Designing a minibinder for TATA-box-binding protein

The target is TATA-box-binding protein: MASTAMASTAKAAPKASTINPETWSHPSGVVPTIQNVVATCNLGNKLKLQELSKRAKNTEYKPKRFAAVVMRIRDPKTTALIFSSGKMVCTGAKTEENSRYAARKYANMINKLDMEGVKITLSDFKIQNMVASCNVEFSIMLEKLAVDHSSFCVYEPEVFPGLVYKMNSPKIVLLIFVSGKIVLTGAKSRAQIYEAFEKIYDVLLLFRKG

The starting binder is: NEEEEEIKRGLMALAVDEAKKEFRKLKRKGVKDRDEILEALAITVAIHSGFFPDVDDVFKAARDVYEELK

Co-folded model of the target and the binder:
């Protein structure tokens, strides 16, 4: 009888381009959850940040700490970093659609301030990163994983108790903890998150504790 | 470039703020284990830093928050 314990020479895992994120599931029952979407856009004008912070509600401006106005809205719950160049970073959304919607809300709020000589538009909206997390619900032998997959891993438990796994396809970085908690970052789409999860789950099973 | 670095710095500052909130939550729950706390802080920083940073920056930020608030 052939052993079923040997690692198989698998066909190429499904690419993100073939994954339908609306119907995707995994045999483990684990679904990575999008925790943050970061997008950038352009407001179409330079901005006087001190004036902006005085006119707008729910802002913070501490230029000695960093050179952006921090503005927040509750729905979608997000934070905007607004730079004097007119660049805006929208962070905190849980979906791409909500990231875009929040960016439009910020642009509209700033435009309604009617700052002298300033007309606000919204252009060049781009998703820069999606971050997801999940829990595989088992403990992981990180040292053995790091040794066996050394070309992908950085693991220095004396410095920090988590393992960095740098996956090349998709280009995703995973933070892996003994607890079974996983962070997946560097994705441009949910499909890339799911592809990376499929690939890492097979690896993690080999190093399951108990 | 300077604008990308400023964006990264701003996002990291926001992530550190979230990590401090997480630490205070853990303290209210009575969590004392260093590795458990550092795990939670690093996850928080990684989620909120918003770009793929140098991983050393994520772990350094988590350690700095821990040392400040422990």
């Amino acid at each position: 009888m052939a052993s079923t314990a040997m690692a198989s020479t698998a066909k190429a895992a499904p690419k993100a381009s073939t994954i339908n994120p609306e119907t995707w599931s995994h045999p483990s029952g684990v679904v990575p959850t999008i925790q943050n979407v970061v997008a950038t856009c352009n407001l179409g004008n330079k901005l006087k940040l001190q004036e902006l912070s005085k006119r707008a509600k729910n802002t913070e401006y501490k230029p000695k700490r960093f050179a952006a106005v921090v503005m927040r809205i509750r729905d979608p719950k997000t934070t905007a970093l607004i730079f004097s160049s007119g660049k805006m970073v929208c962070t905190g959304a849980k979906t791409e659609e909500n990231s875009r919607y929040a960016a439009r809300k910020y642009a509209n709020m700033i435009n309604k301030l009617d700052m002298e000589g300033v007309k606000i538009t919204l252009s060049d909206f781009k998703i820069q990163n999606m971050v997801a997390s999940c829990n595989v619900e088992f403990s992981i032998m990180l040292e053995k994983l790091a040794v066996d997959h050394s070309s992908f891993c950085v693991y220095e438990p004396e410095v920090f108790p988590g393992l960095v796994y740098k996956m090349n396809s998709p280009k995703i970085v995973l933070l892996i903890f003994v607890s079974g908690k996983i962070v997946l970052t560097g994705a441009k789409s949910r499909a890339q998150i799911y592809e990376a999860f499929e690939k890492i789950y097979d690896v993690l099973l080999l190093f399951r504790k108990g | 470039n300077e604008e990308e670095e400023e964006i990264k710095r701003g996002l990291m500052a926001l992530a550190v703020d979230e990590a401090k909130k997480e630490f205070r939550k853990l303290k209210r729950k009575g969590v004392k284990d260093r590795d458990e706390i550092l795990e939670a802080l690093a996850i928080t920083v990684a989620i909120h830093s918003g770009f793929f940073p140098d991983v050393d920056d994520v772990f350094k930020a988590a350690r700095d928050v821990y040392e400040e608030l422990k």

All structures and binding outcomes described here come from computation, and none has been measured.

1. What happens when the starting binder receives Ile7Lys/Gly50Ala? Predicted binding is weaker, and the variant cannot be placed reliably on the target. In the first helix, Ile7 rests against the target's Phe83, Lys87 and Val89, where a lysine would probably bring positive charge to a largely nonpolar patch already bordered by one. The binder's Gly50, in a loop, makes a backbone hydrogen bond to the target's Asn129, which may depend on glycine's flexibility. Either swap could be responsible. The starting design remains the baseline, the best design so far, on which each step builds.

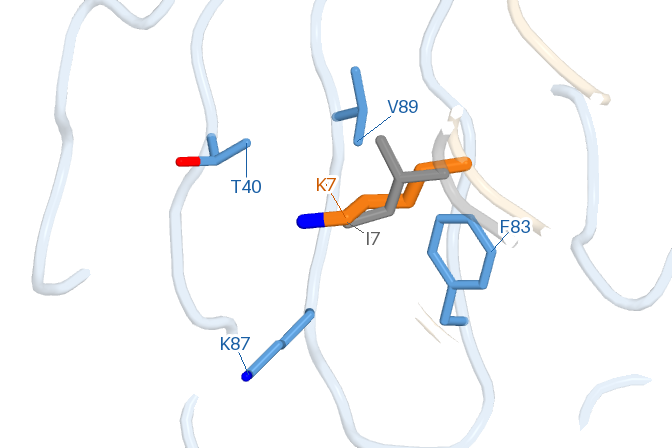
Ile7Lys is shown near the target's Thr40, Phe83, Lys87 and Val89, with the old side chain gray, the new one orange and the target's residues blue. In every panel, a dashed line is a polar contact in that particular model; the text goes by what most predictions agree on, which may be fewer bonds.

2. How does the binder fare with Glu39Gln/Gly50Pro? The pair is expected to hurt, and no dependable pose emerges. Glu39, in the second helix, lies against the target's Phe177 and hydrogen bonds to its Ser179. Glutamine keeps the shape but gives up the charge, while proline at binder position 50 restricts the backbone and removes its amide hydrogen. Either change might disturb a hydrogen bond to the target.

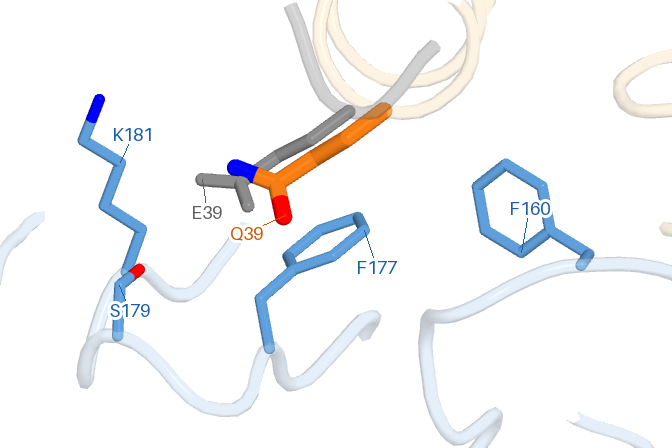
Glu39Gln is shown with the target's Phe160, Phe177, Ser179 and Lys181.

3. What does Glu39Asp/Phe59His do? It ranks worse than the baseline, with its position on the target uncertain. Aspartate keeps the charge of the binder's Glu39 but may be too short to reach the target's Ser179. Phe59, in the third helix, nestles among the target's Phe160, Val164 and Leu175, an oily surface that probably suits a smaller, more polar histidine less well. This step cannot separate the two effects.

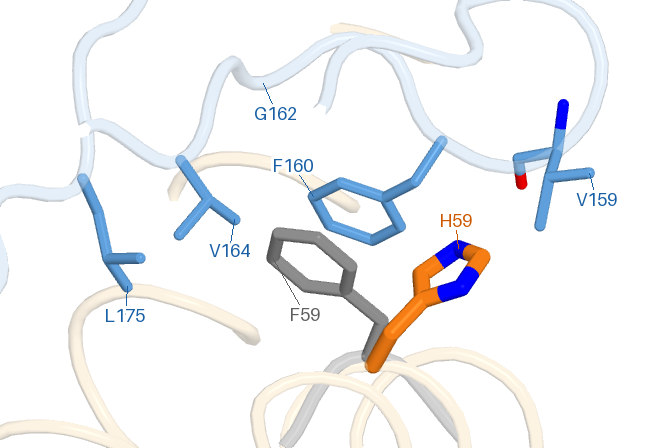
Phe59His, overlaid on the baseline's pose, is shown with the target's Val159, Phe160, Gly162, Val164 and Leu175.

4. What is the effect of Leu38Val alone, in the second helix? The swap is computed to be unfavorable and leaves no trustworthy pose. The binder's Leu38 leans on the ring of the target's Phe160. Valine is also nonpolar, but it is shorter and less suited to helices, so lost reach or a less stable helix could explain the result.

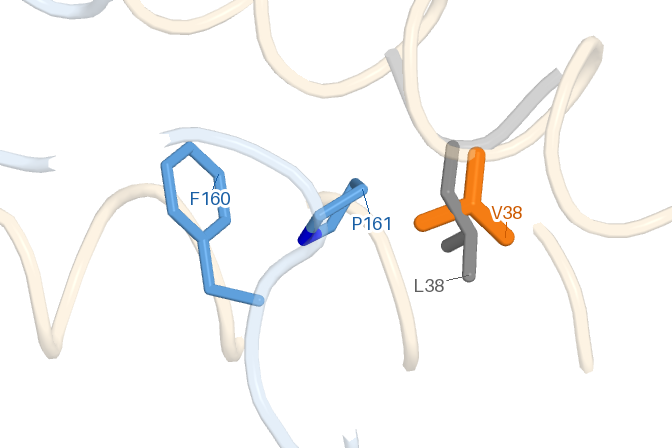
Leu38Val is shown beside the target's Phe160 and Pro161.

5. How does Glu6Asn, in the first helix, compare with the baseline? It ranks worse, and the binder's placement becomes uncertain. Glu6 hydrogen bonds to the backbone of the target's Ala67 and lies against its Phe83. The shorter, neutral asparagine may be unable to keep these contacts, which could matter in this particular design.

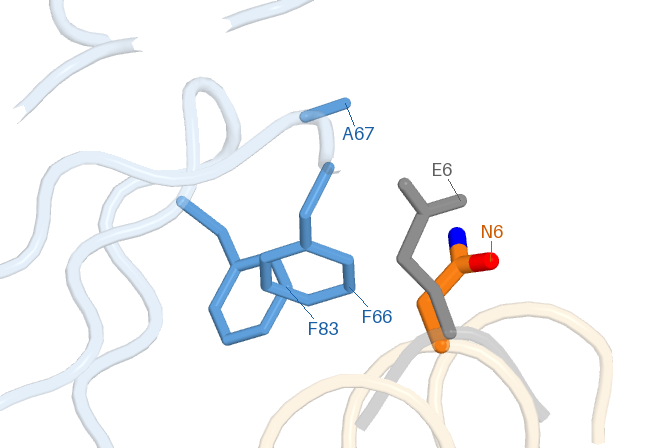
Glu6Asn is shown with the target's Phe66, Ala67 and Phe83.

6. What follows from Ile7Phe/Ala42Asp? Predicted binding weakens, with no reliable arrangement of the complex. Phenylalanine keeps binder position 7 nonpolar but may crowd the target's Phe83, Lys87 and Val89. Ala42, in the second helix, sits against the target's Phe160, where aspartate would press a charge onto an aromatic ring. Both explanations are plausible, and neither is tested separately.

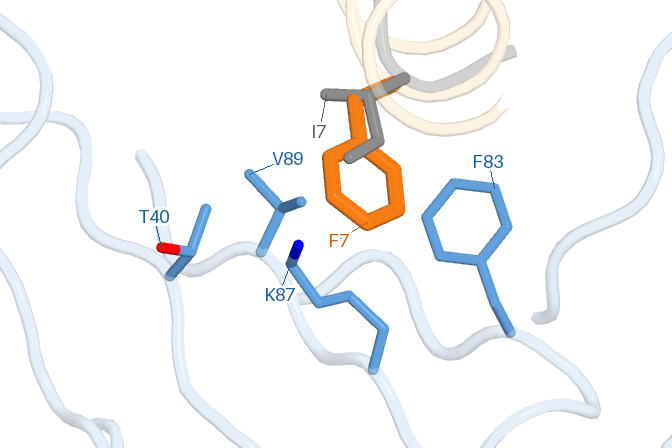
Ile7Phe, overlaid on the baseline's pose, is shown with the target's Thr40, Phe83, Lys87 and Val89.

7. What about Asp17Tyr, farther along the first helix? This swap is expected to hurt, and it yields no convincing pose. The binder's Asp17 forms a salt bridge with the target's Arg65. Uncharged tyrosine cannot reproduce that pairing, which suggests that the negative charge helps hold the helix in place.

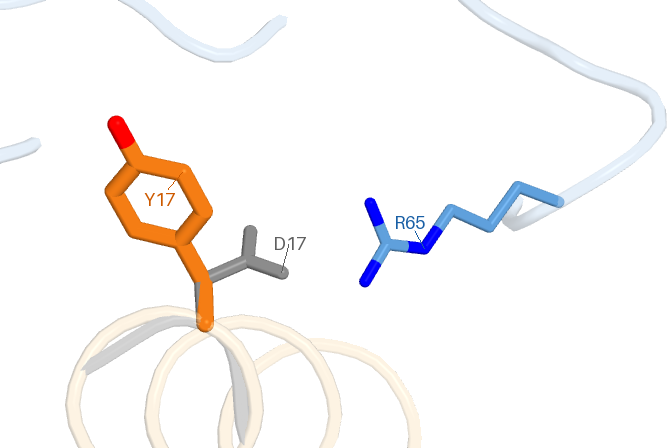
Asp17Tyr, overlaid on the baseline's pose, is shown beside the target's Arg65.

8. Where does Arg9Glu/Phe52Tyr leave the design? Predicted binding is much stronger, and both swaps enter the baseline. In the loop, Tyr52 keeps phenylalanine's contacts with the target's Val173 and Thr185 and also reaches its Gly186. Position 9, in the first helix, has no consistent target contact before or after, and the binder's Glu6 stops resting on the target's Phe83. These modest changes hardly explain so large a gain. Replacing a positive charge with a negative one might suit a DNA-binding target, but neither swap can take the credit alone.

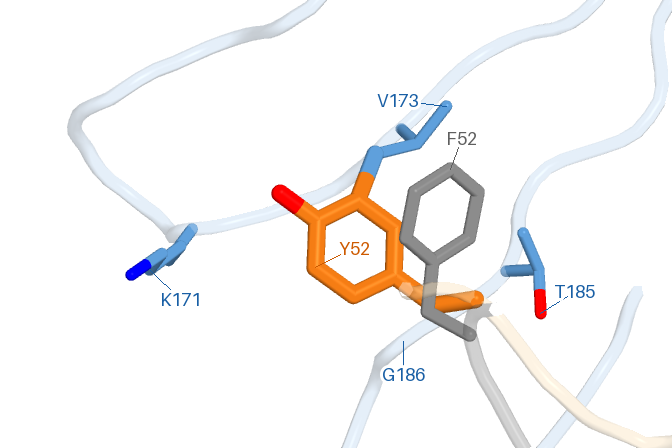
Phe52Tyr is shown with the target's Lys171, Val173, Thr185 and Gly186.

9. What does the loop swap Phe51Lys do to this baseline? The design ranks far worse. Phe51 only grazes the target's Asn129, and lysine just brushes its Gln128 and Asn129. Elsewhere, the binder's Leu14 gains contact with the target's Thr79, while its Leu38 loses the target's Pro161. The contacts do not account for the size of the drop. The ring may support the binder's own loop, or the added positive charge may be unwelcome.

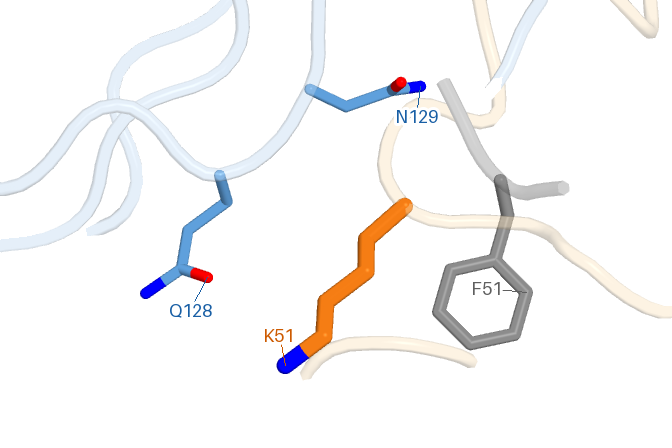
Phe51Lys is shown beside the target's Gln128 and Asn129.

10. How does the first helix respond to Glu3Lys/Leu11Met? The combination is computed to be strongly unfavorable. Glu3 hydrogen bonds to the target's Ser85 and lies along its Lys87, whereas Lys3 holds no lasting contact, perhaps because like charges repel. Met11 keeps leucine's contacts with the target's Leu81 and Thr91 but trades its Val89 for its Val38. The binder's Glu6 also regains the target's Phe83. The charge reversal is the more obvious suspect, though methionine may contribute.

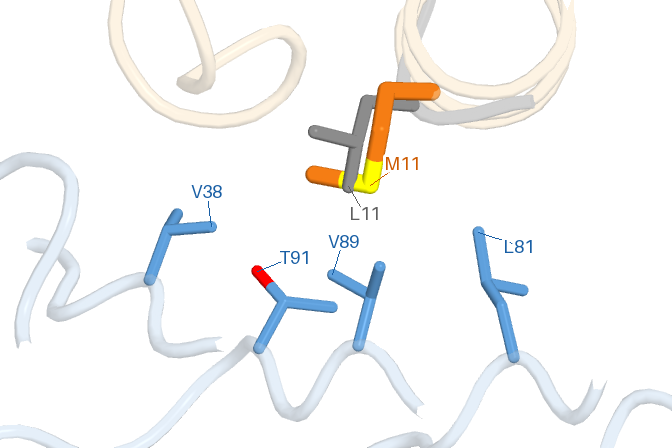
Leu11Met is shown with the target's Val38, Leu81, Val89 and Thr91.

11. What is the outcome of Glu6Asn/Asp35Asn? The pair is expected to help, and both swaps are carried forward. In this baseline, Glu6 only skims the target's Ala67 and Phe83, and Asn6 skims just Phe83. In the second helix, Asn35 rests on the target's Pro161, as aspartate did. A neutral amide may suit that nonpolar ring better, but the contacts reveal no clear cause. Glu6Asn ranked worse in step 5, so either Asp35Asn outweighs it or it costs less now that the glutamate's contacts have faded.

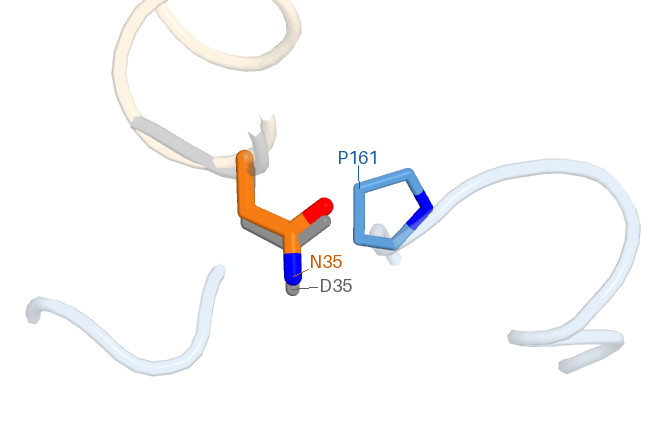
Asp35Asn is shown beside the target's Pro161.

12. What comes of Leu14Glu/Ile47Lys? Predicted binding is much weaker, and the binder shifts on the target. In the first helix, Leu14 covers the target's Val70 and Leu81, and glutamate exchanges this packing for a salt bridge with its Arg72. In the second helix, Lys47 keeps isoleucine's contact with the target's Gln35 and backbone hydrogen bond to its Asn36, but loses its Val131. The binder's Leu11 also leaves the target's Val89, and its Ala13 loses the target's Phe66 and a backbone hydrogen bond to Arg65. The new salt bridge apparently cannot repay the packing lost across both swaps.

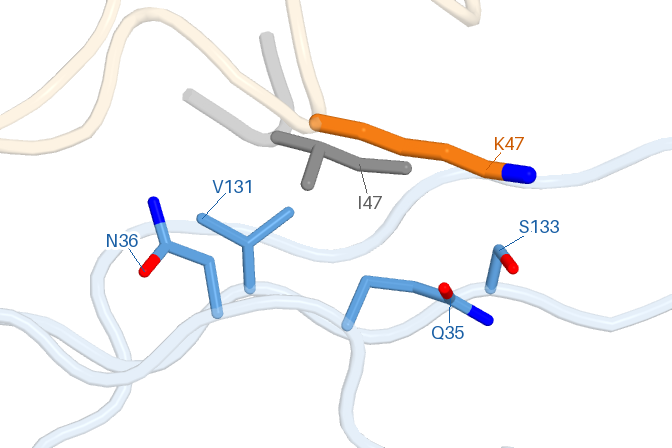
Ile47Lys is shown with the target's Gln35, Asn36, Val131 and Ser133.

13. How does Asn6Ile/Ile43Phe perform? It ranks far below the baseline. Ile6 settles onto the target's Phe83, which asparagine scarcely reached. In the second helix, however, Ile43 fits against the target's Phe177, Lys181 and Val183, while Phe43 keeps only Val183 and picks up Ser133. The binder's Ala13 also loses its backbone hydrogen bond to the target's Arg65. A ring too bulky for the isoleucine's site is a likely explanation, although the swap at position 6 may share the blame.

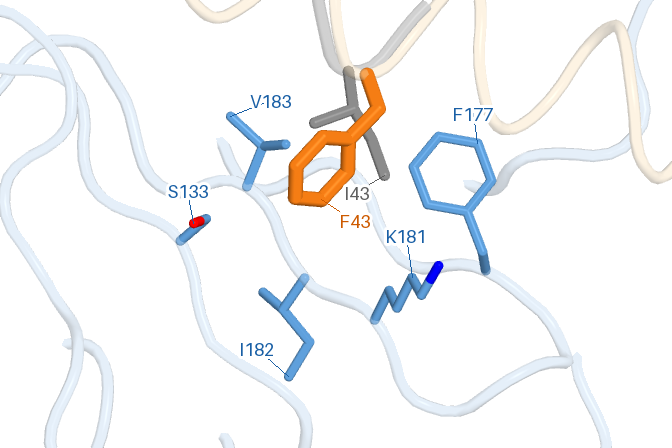
Ile43Phe is shown with the target's Ser133, Phe177, Lys181, Ile182 and Val183.

14. What does the binder make of Glu39Met/Tyr52Asp? These swaps are expected to hurt considerably. Here Glu39 lies on the target's Phe177, hydrogen bonds to its Ser179 and forms a salt bridge with its Lys181. Methionine rests against Phe177 and Lys181 but can make neither polar interaction. Asp52 gives up tyrosine's contacts with the target's Val173, Thr185 and Gly186. Either swap could matter, though every variant that replaced the binder's Glu39 has ranked worse, always alongside another change.

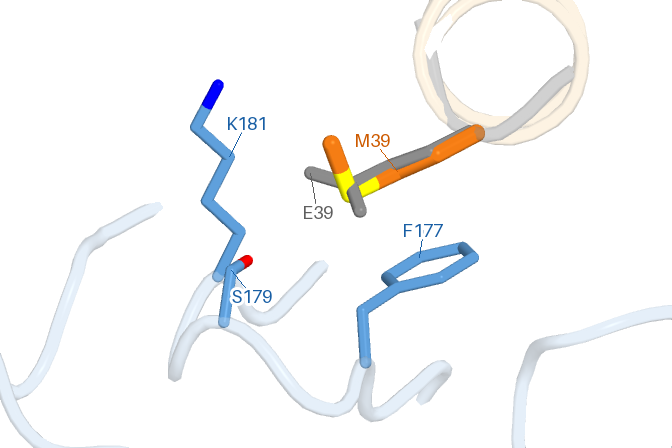
Glu39Met is shown with the target's Phe177, Ser179 and Lys181.

15. What happens with Tyr52Pro alone? Predicted binding is stronger, and the swap joins the baseline. Pro52 makes no persistent target contact, abandoning the target's Val173, Thr185 and Gly186, while the binder's Arg63 gains a hydrogen bond to the backbone of the target's Val159. Proline may stiffen the loop in a way that positions the third helix better. Packing at binder position 52 is evidently dispensable, so its loss alone is unlikely to explain step 14.

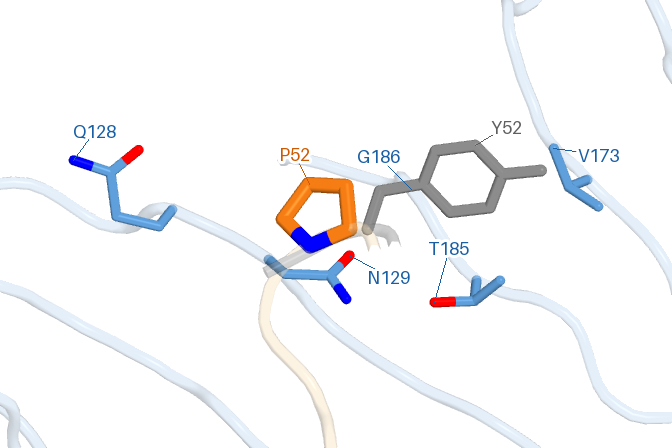
Tyr52Pro is shown with the target's Gln128, Asn129, Val173, Thr185 and Gly186.

The design from step 15 is the best overall. It differs from the start by Glu6Asn/Arg9Glu/Asp35Asn/Phe52Pro, ranks far better and has a confidently predicted interface, in which the binder's Glu9 now rests on the target's Phe66 and its Phe51 on the target's Gln128.

The final sequence is: NEEEENIKEGLMALAVDEAKKEFRKLKRKGVKDRNEILEALAITVAIHSGFPPDVDDVFKAARDVYEELK

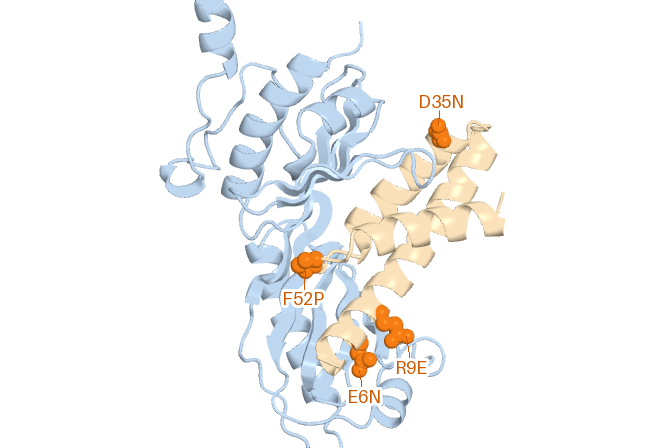
The whole final complex is shown with the target pale blue, the binder pale orange and the side chains that differ from the start as orange spheres.

Against this target, the predictions favor a binder that covers the nonpolar faces of the strands with closely fitting side chains. The binder's Ile7, Leu11 and Leu14 cover the patch formed by the target's Leu81, Phe83 and Val89. Its Leu38, Ala42, Phe59 and Ala62 surround the target's Phe160, its Val55 and Phe59 meet the target's Val164 and Leu175, and its Ile43 fits against the target's Phe177 and Val183.

Around this packing, the predictions favor acidic binder residues: Glu3 by the target's Ser85 and Lys87, Asp17 by its Arg65, and Glu39 by its Ser179 and Lys181. They also favor keeping the binder's Gly50 and Ile47, whose backbones bond to the target's Asn129 and Asn36, along with Phe51, and placing proline at position 52. They discourage shortening Leu38, removing the acidic groups, adding lysines at the interface, and putting charges or larger rings into the nonpolar sites. The evidence is most direct for binder positions 17, 38, 51 and 52, which were changed singly, while the other preferences are inferred from contacts and paired swaps.